Reshaping an antibody against a Herbaspirillum CHAD domain

A methionine lies toward one end of a helical site on the CHAD domain-containing protein from Herbaspirillum, with leucine, isoleucine and glutamine nearby and a run of lysines and arginines beyond them. The binder facing it is an antibody Fv. All structures and outcomes here are computed predictions, and none comes from an experiment.

Target, possibly one domain of the protein: MERRRALLDSLVALKGAHEQATVVLSGIMIDAVRASKGSGAVPQVKAMRAYRKAIKTLKIQCLQVEMVLAELDKPGLPE

Starting antibody: VH: EVQLVESGGGLVQPGGSLRLSCEASEIPSTDSLDNWVRQAPGKGLEWVSIILAAGYTSYADSVKGRFTISRDNSKNTMYLQMNSLRAEDTAVYYCARALIQIPFPFWGQGTLVTVSS VL: QSVLTQPPSVSAAPGQKVTISCSGSSSKLRYLEFSWYQQLPGTAPKLLIYDNDKRPSGIPDRFSGSKSGTSATLGITGLQTGDEADYYCGTFDDDTIKSVFGGGTKLTVL

Predicted structure:
Amino acid sequence: MERRRALLDSLVALKGAHEQATVVLSGIMIDAVRASKGSGAVPQVKAMRAYRKAIKTLKIQCLQVEMVLAELDKPGLPE
Amino acid sequence: EVQLVESGGGLVQPGGSLRLSCEASEIPSTDSLDNWVRQAPGKGLEWVSIILAAGYTSYADSVKGRFTISRDNSKNTMYLQMNSLRAEDTAVYYCARALIQIPFPFWGQGTLVTVSS
Amino acid sequence: QSVLTQPPSVSAAPGQKVTISCSGSSSKLRYLEFSWYQQLPGTAPKLLIYDNDKRPSGIPDRFSGSKSGTSATLGITGLQTGDEADYYCGTFDDDTIKSVFGGGTKLTVL
């Protein structure tokens, strides 16, 4: 029961990280579309760095879900 | 404000073992990365080990195979089991809680481990 | 390589400015964020800068950070005697799930 709650919590965290990464990318896309129409500056490198950081969180939360799933299926085994 | 308090340091002979504890004032979140960082006398900071909220662990090469990080969520306590201790493991050991996006905003005050004959 | 190199020491008079460098040879550092820590004598380290240039709440704006390529710089202006401390840079590698610190820089305020 506690392990199954851990799975739900880890999936919520993963979904949140995915949503945050999507928000950041959407902002970059909006800026790029405006620039292509002559209505603004091109996206800055800083904006892509922010997206990379959001991806970092997503990667770590994905690893955490993988760990929780492994615990639910089998006893802790050596790697 | 997260508060971290280490305990369990002391004098131990080479080849011996010690278990350090770090009691936290707050339960780790899914963003929490709990760490041990050590500092040998007169030397710099050296990262030792990390445990993620879901239990994933990683170690510095210098301690891999000898040290084991673990956590007991019912006690809000992280542990470092140190086996096959060597003189070069002599250091103040800090526990530190990082967040995924903000490294090491929270530090304990350290516990001294001395490995000497 | 994962080694972060800092000068062993720097010094300046009260009121002046110093910079402390942190560099490594690994190309991976271009994509990692640098942090900086102050360690006053006899105390635990304290976070000064994260994300290369951001200050946590409570850190005065005379502390600043920047990054260029695989190198980072901590800037301190308006030096005070209370700034005498050891300063460390650090990074977190999200591929290996490991952290690394620089060797540290002792700041002396003369």
């Amino acid at each position: 029961m506690e392990r199954r709650r851990a799975l739900l919590d880890s999936l919520v965290a993963l979904k949140g990280a995915h949503e945050q990464a999507t928000v950041v990318l959407s902002g970059i896309m909006i800026d790029a579309v405006r620039a292509s129409k002559g209505s603004g500056a091109v996206p800055q490198v800083k904006a892509m760095r922010a997206y990379r950081k959001a991806i970092k969180t997503l990667k770590i939360q994905c690893l955490q879900v993988e760990m929780v799933l492994a615990e639910l299926d089998k006893p802790g085994l050596p790697e | 404000e997260v508060q971290l308090v280490e305990s369990g340091g002391g004098l131990v002979q080479p080849g011996g073992s010690l278990r350090l504890s770090c009691e936290a004032s707050e339960i780790p979140s899914t963003d929490s990365l709990d760490n041990w960082v050590r500092q040998a006398p007169g030397k710099g900071l050296e990262w030792v080990s990390i445990i993620l909220a879901a239990g994933y662990t990683s170690y510095a090469d210098s301690v891999k195979g000898r040290f084991t990080i673990s956590r007991d969520n019912s006690k809000n306590t992280m542990y470092l089991q140190m086996n096959s201790l060597r003189a070069e493991d002599t250091a103040v050991y800090y526990c530190a809680r990082a967040l995924i996006q903000i490294p090491f905003p929270f530090w304990g005050q350290g516990t001294l481990v001395t490995v000497s004959s | 390589q994962s080694v972060l190199t800092q000068p062993p020491s720097v010094s300046a008079a009260p009121g002046q400015k110093v910079t402390i460098s942190c560099s490594g040879s690994s190309s991976k550092l271009r994509y990692l964020e640098f942090s900086w820590y102050q360690q006053l004598p006899g105390t635990a380290p304290k976070l000064l800068i994260y994300d290369n240039d951001k200050r946590p709440s409570g850190i005065p704006d005379r502390f600043s950070g920047s990054k260029s390529g695989t190198s980072a710089t901590l800037g301190i202006t308006g030096l005070q005697t209370g700034d005498e401390a050891d300063y460390y840079c650090g990074t977190f590698d999200d591929d290996t799930i490991k952290s690394v610190f620089g060797g540290g820089t002792k700041l002396t305020v003369l």

Antibody residues carry H: for the heavy chain or L: for the light chain, and target residues have no prefix. Numbering is sequential along each chain and follows no antibody scheme. Each round makes one or more swaps in the parent sequence, meaning the best design so far, and is compared with it.

Round 1 makes L:D51W in CDR-L2, where the aspartate forms a salt bridge with Lys53. With the tryptophan in place, predicted binding is far weaker than for the parent sequence. No reliable bound structure emerges. Removing a negative charge beside this basic stretch, with nothing to compensate, is a plausible cause.

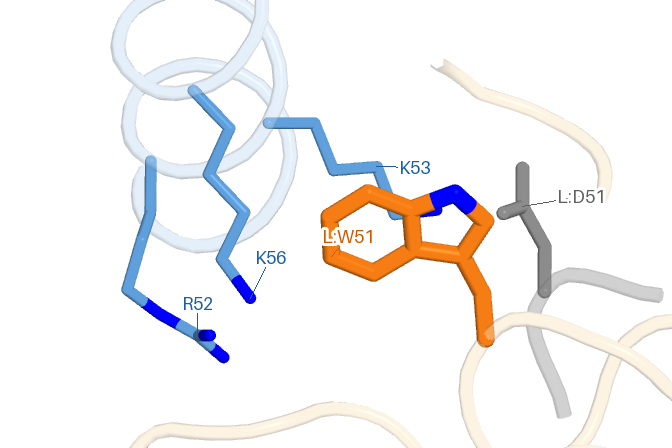
L:D51W near Arg52, Lys53 and Lys56, with the old side chain in gray, the new one in orange and target residues in blue. Each close-up shows one of several predicted models, with close polar atoms joined by dashes; only those that persist from model to model count as bonds in the text.

Round 2 makes L:K54E in the same loop, replacing a lysine that sits close to the like-charged Lys53. Once the swap is made, the modelled interaction is about as strong as before. The glutamate only grazes Lys46 and finds no salt bridge, which may be why reversing the charge brings no clear gain. The swap is not kept.

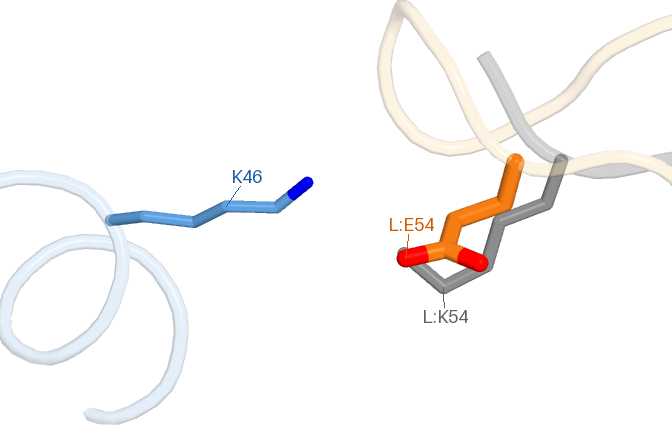
L:K54E shown with the target's Lys46.

Round 3 makes H:Y56K in CDR-H2, where the tyrosine rests against Leu63 and Met67. Here is the prediction: binding is sharply down. The antibody settles into no dependable position. A charged, flexible lysine is probably a poor cover for these two hydrophobic side chains.

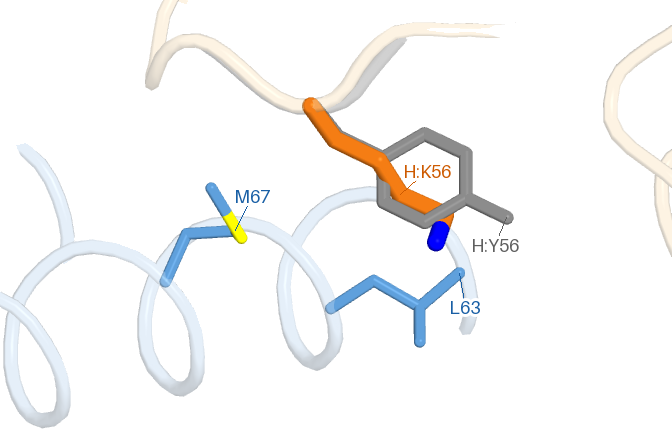
H:Y56K beside Leu63 and Met67.

Round 4 makes H:L52I, changing a CDR-H2 leucine that lies against Gln64. When the isoleucine is introduced, the predicted complex is weaker. It touches Leu63 as well as Gln64, and H:Ala54 reaches Met67, but H:Ala53 loses its backbone hydrogen bond to Gln64 and L:Phe92 leaves Ile60. Branching closer to the backbone may nudge the loop out of register.

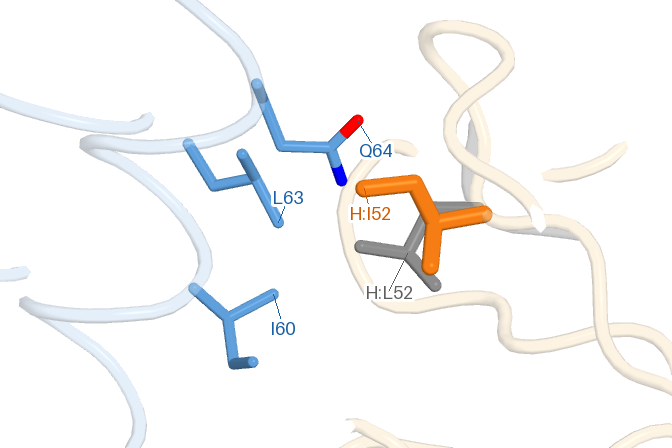
H:L52I among Ile60, Leu63 and Gln64.

Round 5 combines H:A54L, H:I100S, L:D94Q and L:D95E. H:Ala54 touches Gln64 and hydrogen-bonds to it through the backbone, while H:Ile100 in CDR-H3 meets Thr57 and Ile60. In CDR-L3, both aspartates pair with Lys59, and L:Asp94 also leans on Lys56. The set renders the antibody far less potent at binding in the model, with no trustworthy arrangement of the complex. Hydrophobic bulk and a negative charge are lost together, so no single swap can be blamed.

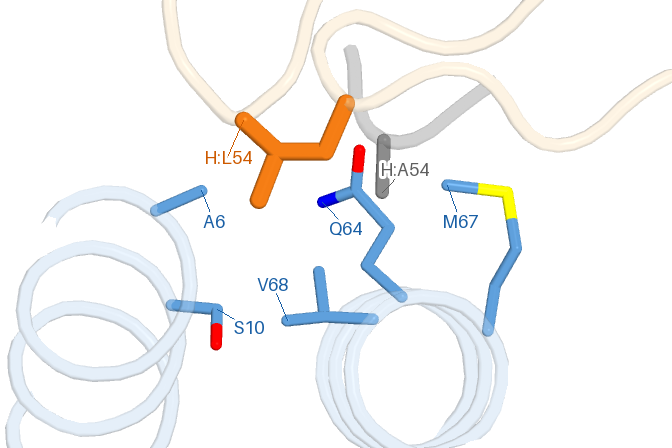
H:A54L, one swap of this set, with Ala6, Ser10, Gln64, Met67 and Val68.

Round 6 makes H:L52E, again at the leucine against Gln64. With the glutamate in place, computed binding is much weaker than for the parent sequence, and no convincing complex forms. The likely cost is burying a charge near Ile60 and Leu63, away from the target's basic residues.

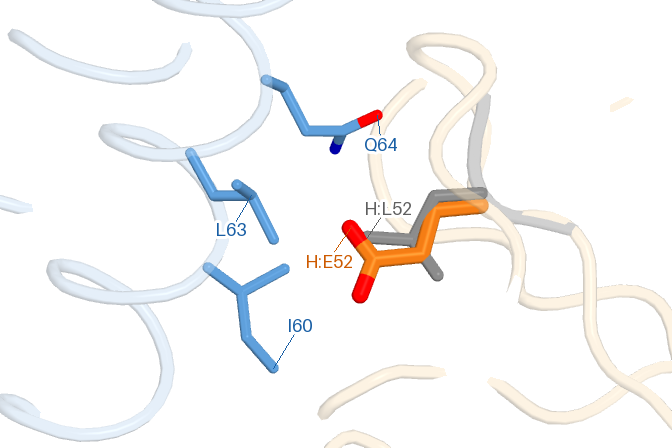
H:L52E laid onto the earlier design's pose, with Ile60, Leu63 and Gln64.

Round 7 makes H:Y56F, removing the hydroxyl from the ring that covers Leu63 and Met67. Once it is made, the predicted interaction is essentially preserved. Phenylalanine keeps both contacts, which suggests that the ring does the work and the hydroxyl adds little. The parent sequence retains its tyrosine.

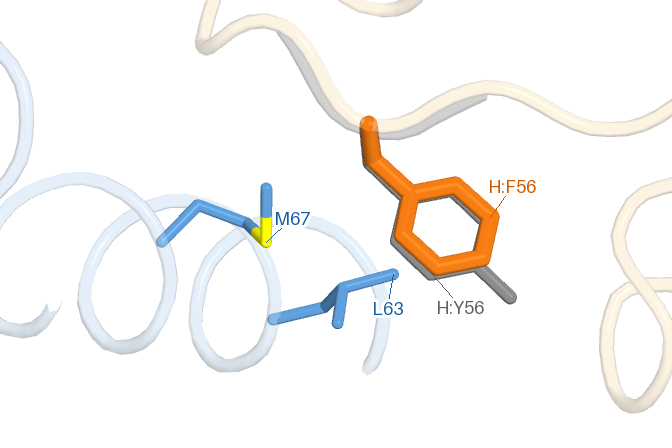
H:Y56F next to Leu63 and Met67.

Round 8 makes L:D94Q alone, at the aspartate that touches Lys56 and forms a salt bridge with Lys59. The computed call is that binding is down. The bound structure is too uncertain to read contacts from, but a neutral amide cannot form that salt bridge, so the missing charge is a reasonable explanation.

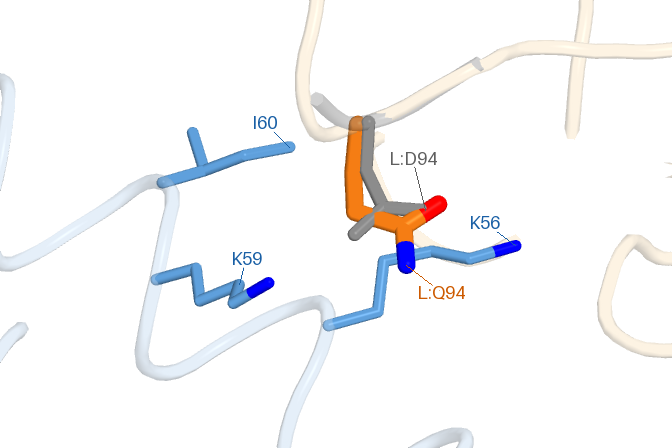
L:D94Q with Lys56, Lys59 and Ile60.

Round 9 makes H:A54M, at the small CDR-H2 residue that touches Gln64 and bonds to it through the backbone. When the methionine is introduced, the modelled complex is tighter. The Gln64 contacts survive, and the longer side chain also reaches Ser10 and Val68. It appears to fill space that alanine leaves empty. This design becomes the parent sequence.

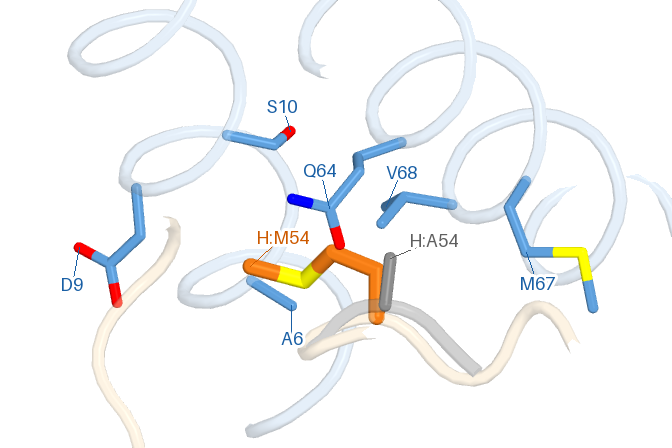
H:A54M amid Ala6, Asp9, Ser10, Gln64, Met67 and Val68.

Round 10 combines H:L52W, L:R30L, L:D51P and L:D94Q. H:Leu52 lies against Gln64, and L:Arg30 in CDR-L1 has no lasting target contact. L:Asp51 pairs with Lys53, and L:Asp94 now pairs with both Lys56 and Lys59. These swaps render the antibody a far poorer binder by prediction, with no well-defined placement on the target. Lost salt bridges and crowding by the tryptophan could both contribute, though only L:D94Q has been tried alone.

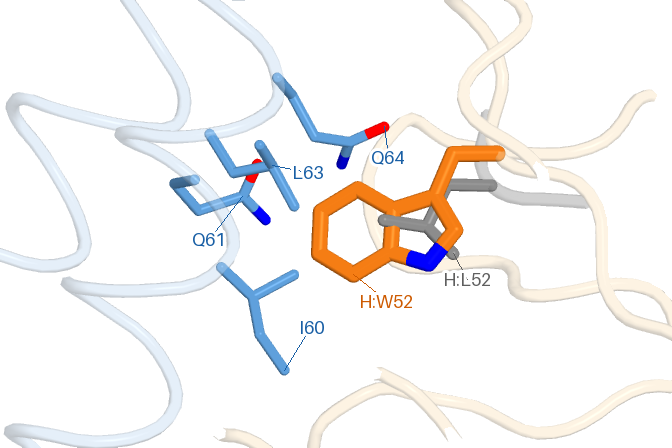
H:L52W, one swap of this set, laid onto the earlier design's pose with Ile60, Gln61, Leu63 and Gln64.

Round 11 pairs H:A53L with L:I97M. The CDR-H2 alanine makes a backbone hydrogen bond to Gln64, and the CDR-L3 isoleucine touches Leu63. With both in place, predicted binding is stronger than for the parent sequence. L:Met97 spans Ile60 and Leu63, H:Leu53 only brushes Gln64, and H:Met54 gains Ala6. Hydrogen bonds are lost from H:Asp31 to Gln61 and from the L:Tyr31 backbone to Arg52 and Lys56. Broader hydrophobic contact may outweigh those losses, but the two swaps cannot be credited separately. Both are carried forward.

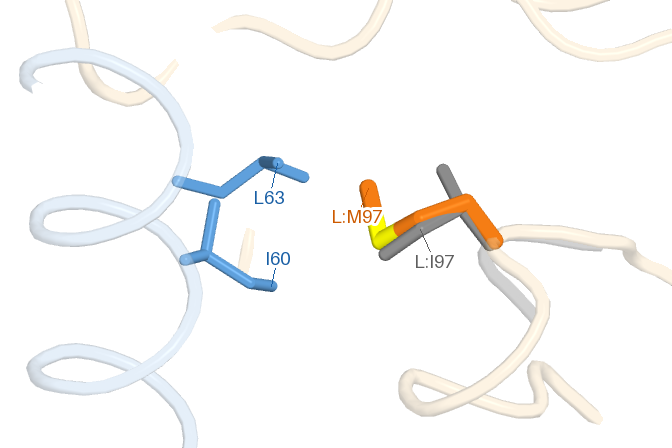
L:I97M, one swap of this pair, with Ile60 and Leu63.

Round 12 makes L:D51W in the updated parent sequence, where the aspartate still pairs with Lys53. Once it is made, the modelled interaction is undermined. This time the tryptophan can be placed, lying against Lys53, but that contact apparently does not repay the lost salt bridge.

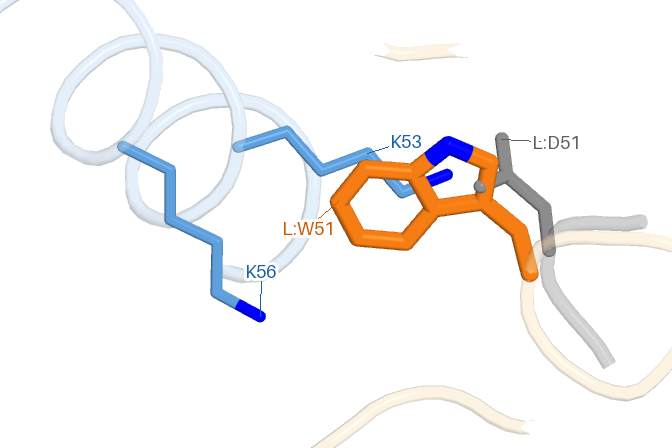
L:D51W alongside Lys53 and Lys56.

Round 13 combines H:G55A, H:Y56L, L:Y31N and L:D95G. H:Gly55 skims Met67, H:Tyr56 covers Leu63 and Met67, L:Tyr31 skims Arg52, and L:Asp95 pairs with Lys59. Here is the model's call: binding is far down, and the antibody has no credible bound position. Losing the aromatic ring or the salt bridge could explain it, as could moving glycines into and out of loops, and the round does not distinguish these.

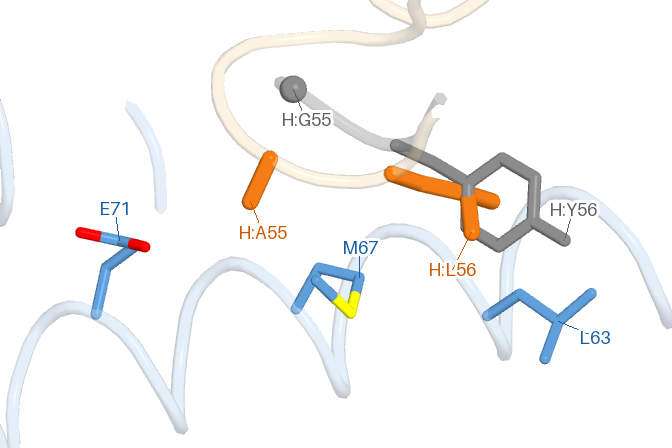
H:Y56L and H:G55A with Leu63, Met67 and Glu71.

Round 14 combines L:Y31R, L:D51W, L:K54E and L:P56F. L:Tyr31 has only a glancing contact with Arg52, L:Asp51 pairs with Lys53, L:Lys54 sits near that same positive charge, and L:Pro56 makes no consistent contact. When all four are introduced, the predicted complex is tighter, and this becomes the parent sequence.

L:Trp51 now lies against Arg49, Arg52 and Lys53, with a backbone hydrogen bond to Arg49. L:Glu54 forms salt bridges with Arg49 and Lys53, while L:Arg31 and L:Phe56 have no stable hold on the target. Elsewhere, L:Asp53 pairs with Arg49, H:Thr30 adds a hydrogen bond to Gln61, and H:Met54 leaves Ala6. Neither L:D51W nor L:K54E helped alone in earlier designs. The glutamate may take over the charge pairing, freeing the tryptophan to lie along the long basic side chains, although a role for the other two swaps is not excluded.

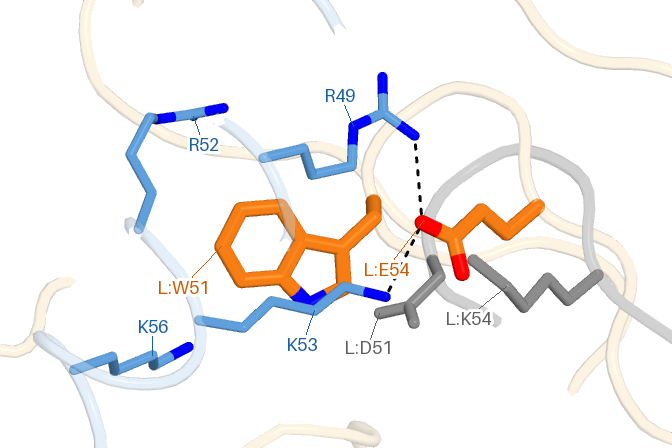
L:D51W and L:K54E with Arg49, Arg52, Lys53 and Lys56.

Round 15 pairs L:D53E with L:D94S, at aspartates that form salt bridges with Arg49 and Lys59, respectively. The pair renders the antibody much less potent in predicted binding. L:Glu53 hardly reaches Arg49, and L:Ser94 touches Lys56 but offers Lys59 only a hydrogen bond. L:Glu54 also loses its salt bridge to Lys53, and H:Thr30 its added bond to Gln61. The disrupted charge pairs are the likely cause, with each swap's share unknown.

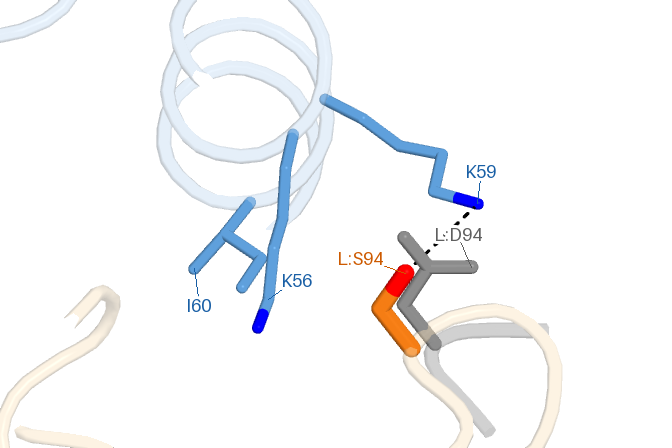
L:D94S, one swap of this pair, with Lys56, Lys59 and Ile60.

Round 16 makes H:I100L, at the CDR-H3 isoleucine that nestles against Lys56, Thr57 and Ile60 and hydrogen-bonds to Lys56 through its backbone. With leucine in place, computed binding is far weaker than for the parent sequence. Thr57 and Ile60 stay in contact, but both links to Lys56 disappear. The two side chains are isomers, so this spot seems to depend on shape as well as hydrophobicity.

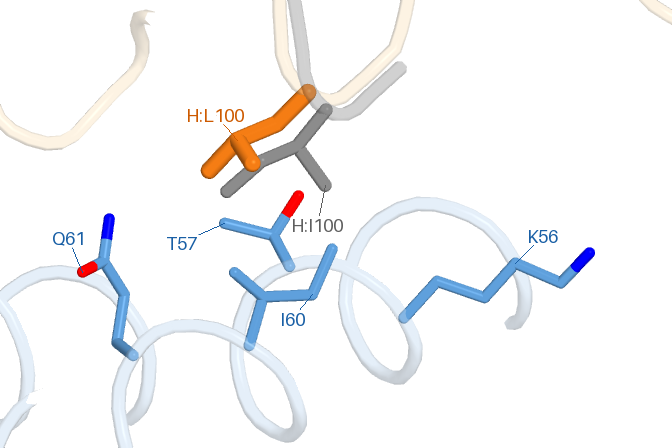
H:I100L among Lys56, Thr57, Ile60 and Gln61.

Round 17 makes H:T30L in CDR-H1. The threonine touches Ala13, bonds to Gln61 and Gln64 through its backbone, and makes a further hydrogen bond to Gln61. Once the swap is made, the predicted interaction stays about the same. Leucine keeps Ala13 and the backbone bonds and adds contact with Asp9, Ser10 and Gln64, but gives up the further bond, while H:Met54 trades Ser10 for Ala6. Gains and losses seem to cancel, and the threonine stays.

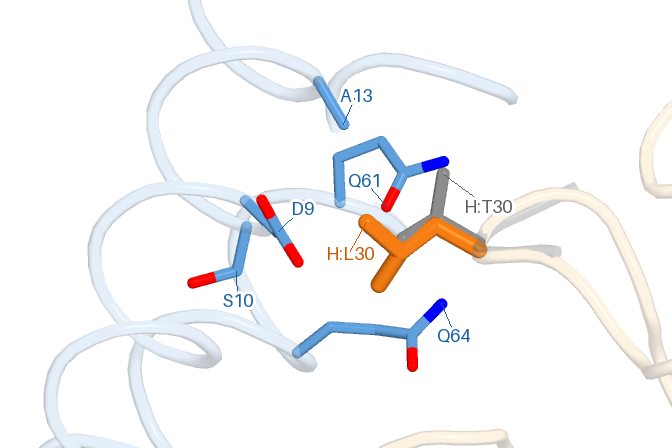
H:T30L with Asp9, Ser10, Ala13, Gln61 and Gln64.

The best design overall is the one from round 14, carrying H:A53L, H:A54M, L:Y31R, L:D51W, L:K54E, L:P56F and L:I97M. It is predicted to bind far better than the starting antibody, and its modelled interface is of moderate confidence.

Final antibody: VH: EVQLVESGGGLVQPGGSLRLSCEASEIPSTDSLDNWVRQAPGKGLEWVSIILLMGYTSYADSVKGRFTISRDNSKNTMYLQMNSLRAEDTAVYYCARALIQIPFPFWGQGTLVTVSS VL: QSVLTQPPSVSAAPGQKVTISCSGSSSKLRRLEFSWYQQLPGTAPKLLIYWNDERFSGIPDRFSGSKSGTSATLGITGLQTGDEADYYCGTFDDDTMKSVFGGGTKLTVL

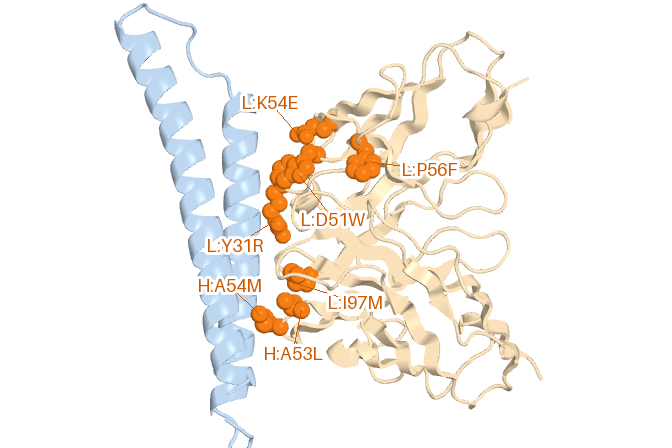
The whole final complex, with the target in pale blue, the antibody in pale orange and side chains that differ from the start as orange spheres.

On the basic stretch of this target, the predictions favor well-placed acids: L:Glu33 for Arg52, L:Asp53 and L:Glu54 for Arg49 and Lys53, and L:Asp94 and L:Asp95 for Lys59. A tryptophan at L:51 is favored only in the combination that includes an acid at L:54.

On the less charged stretch, they favor nonpolar side chains of particular shapes. These are isoleucine at H:100 against Lys56, Thr57 and Ile60, leucine at H:52 against Gln64, and tyrosine or phenylalanine at H:56 over Leu63 and Met67. Methionine suits H:54, where it reaches Ser10 and Val68, and also L:97 beside Leu63, though there it was tried only with H:A53L. Hydrogen bonds from the heavy-chain loops to Lys53, Thr57, Gln61 and Gln64 complete the interface, and H:30 accepts threonine or leucine.

The predictions argue against putting a charge at H:52 or H:56, removing an acid from L:51 or L:94 without replacing its pairing, and treating leucine and isoleucine as interchangeable at H:52 or H:100.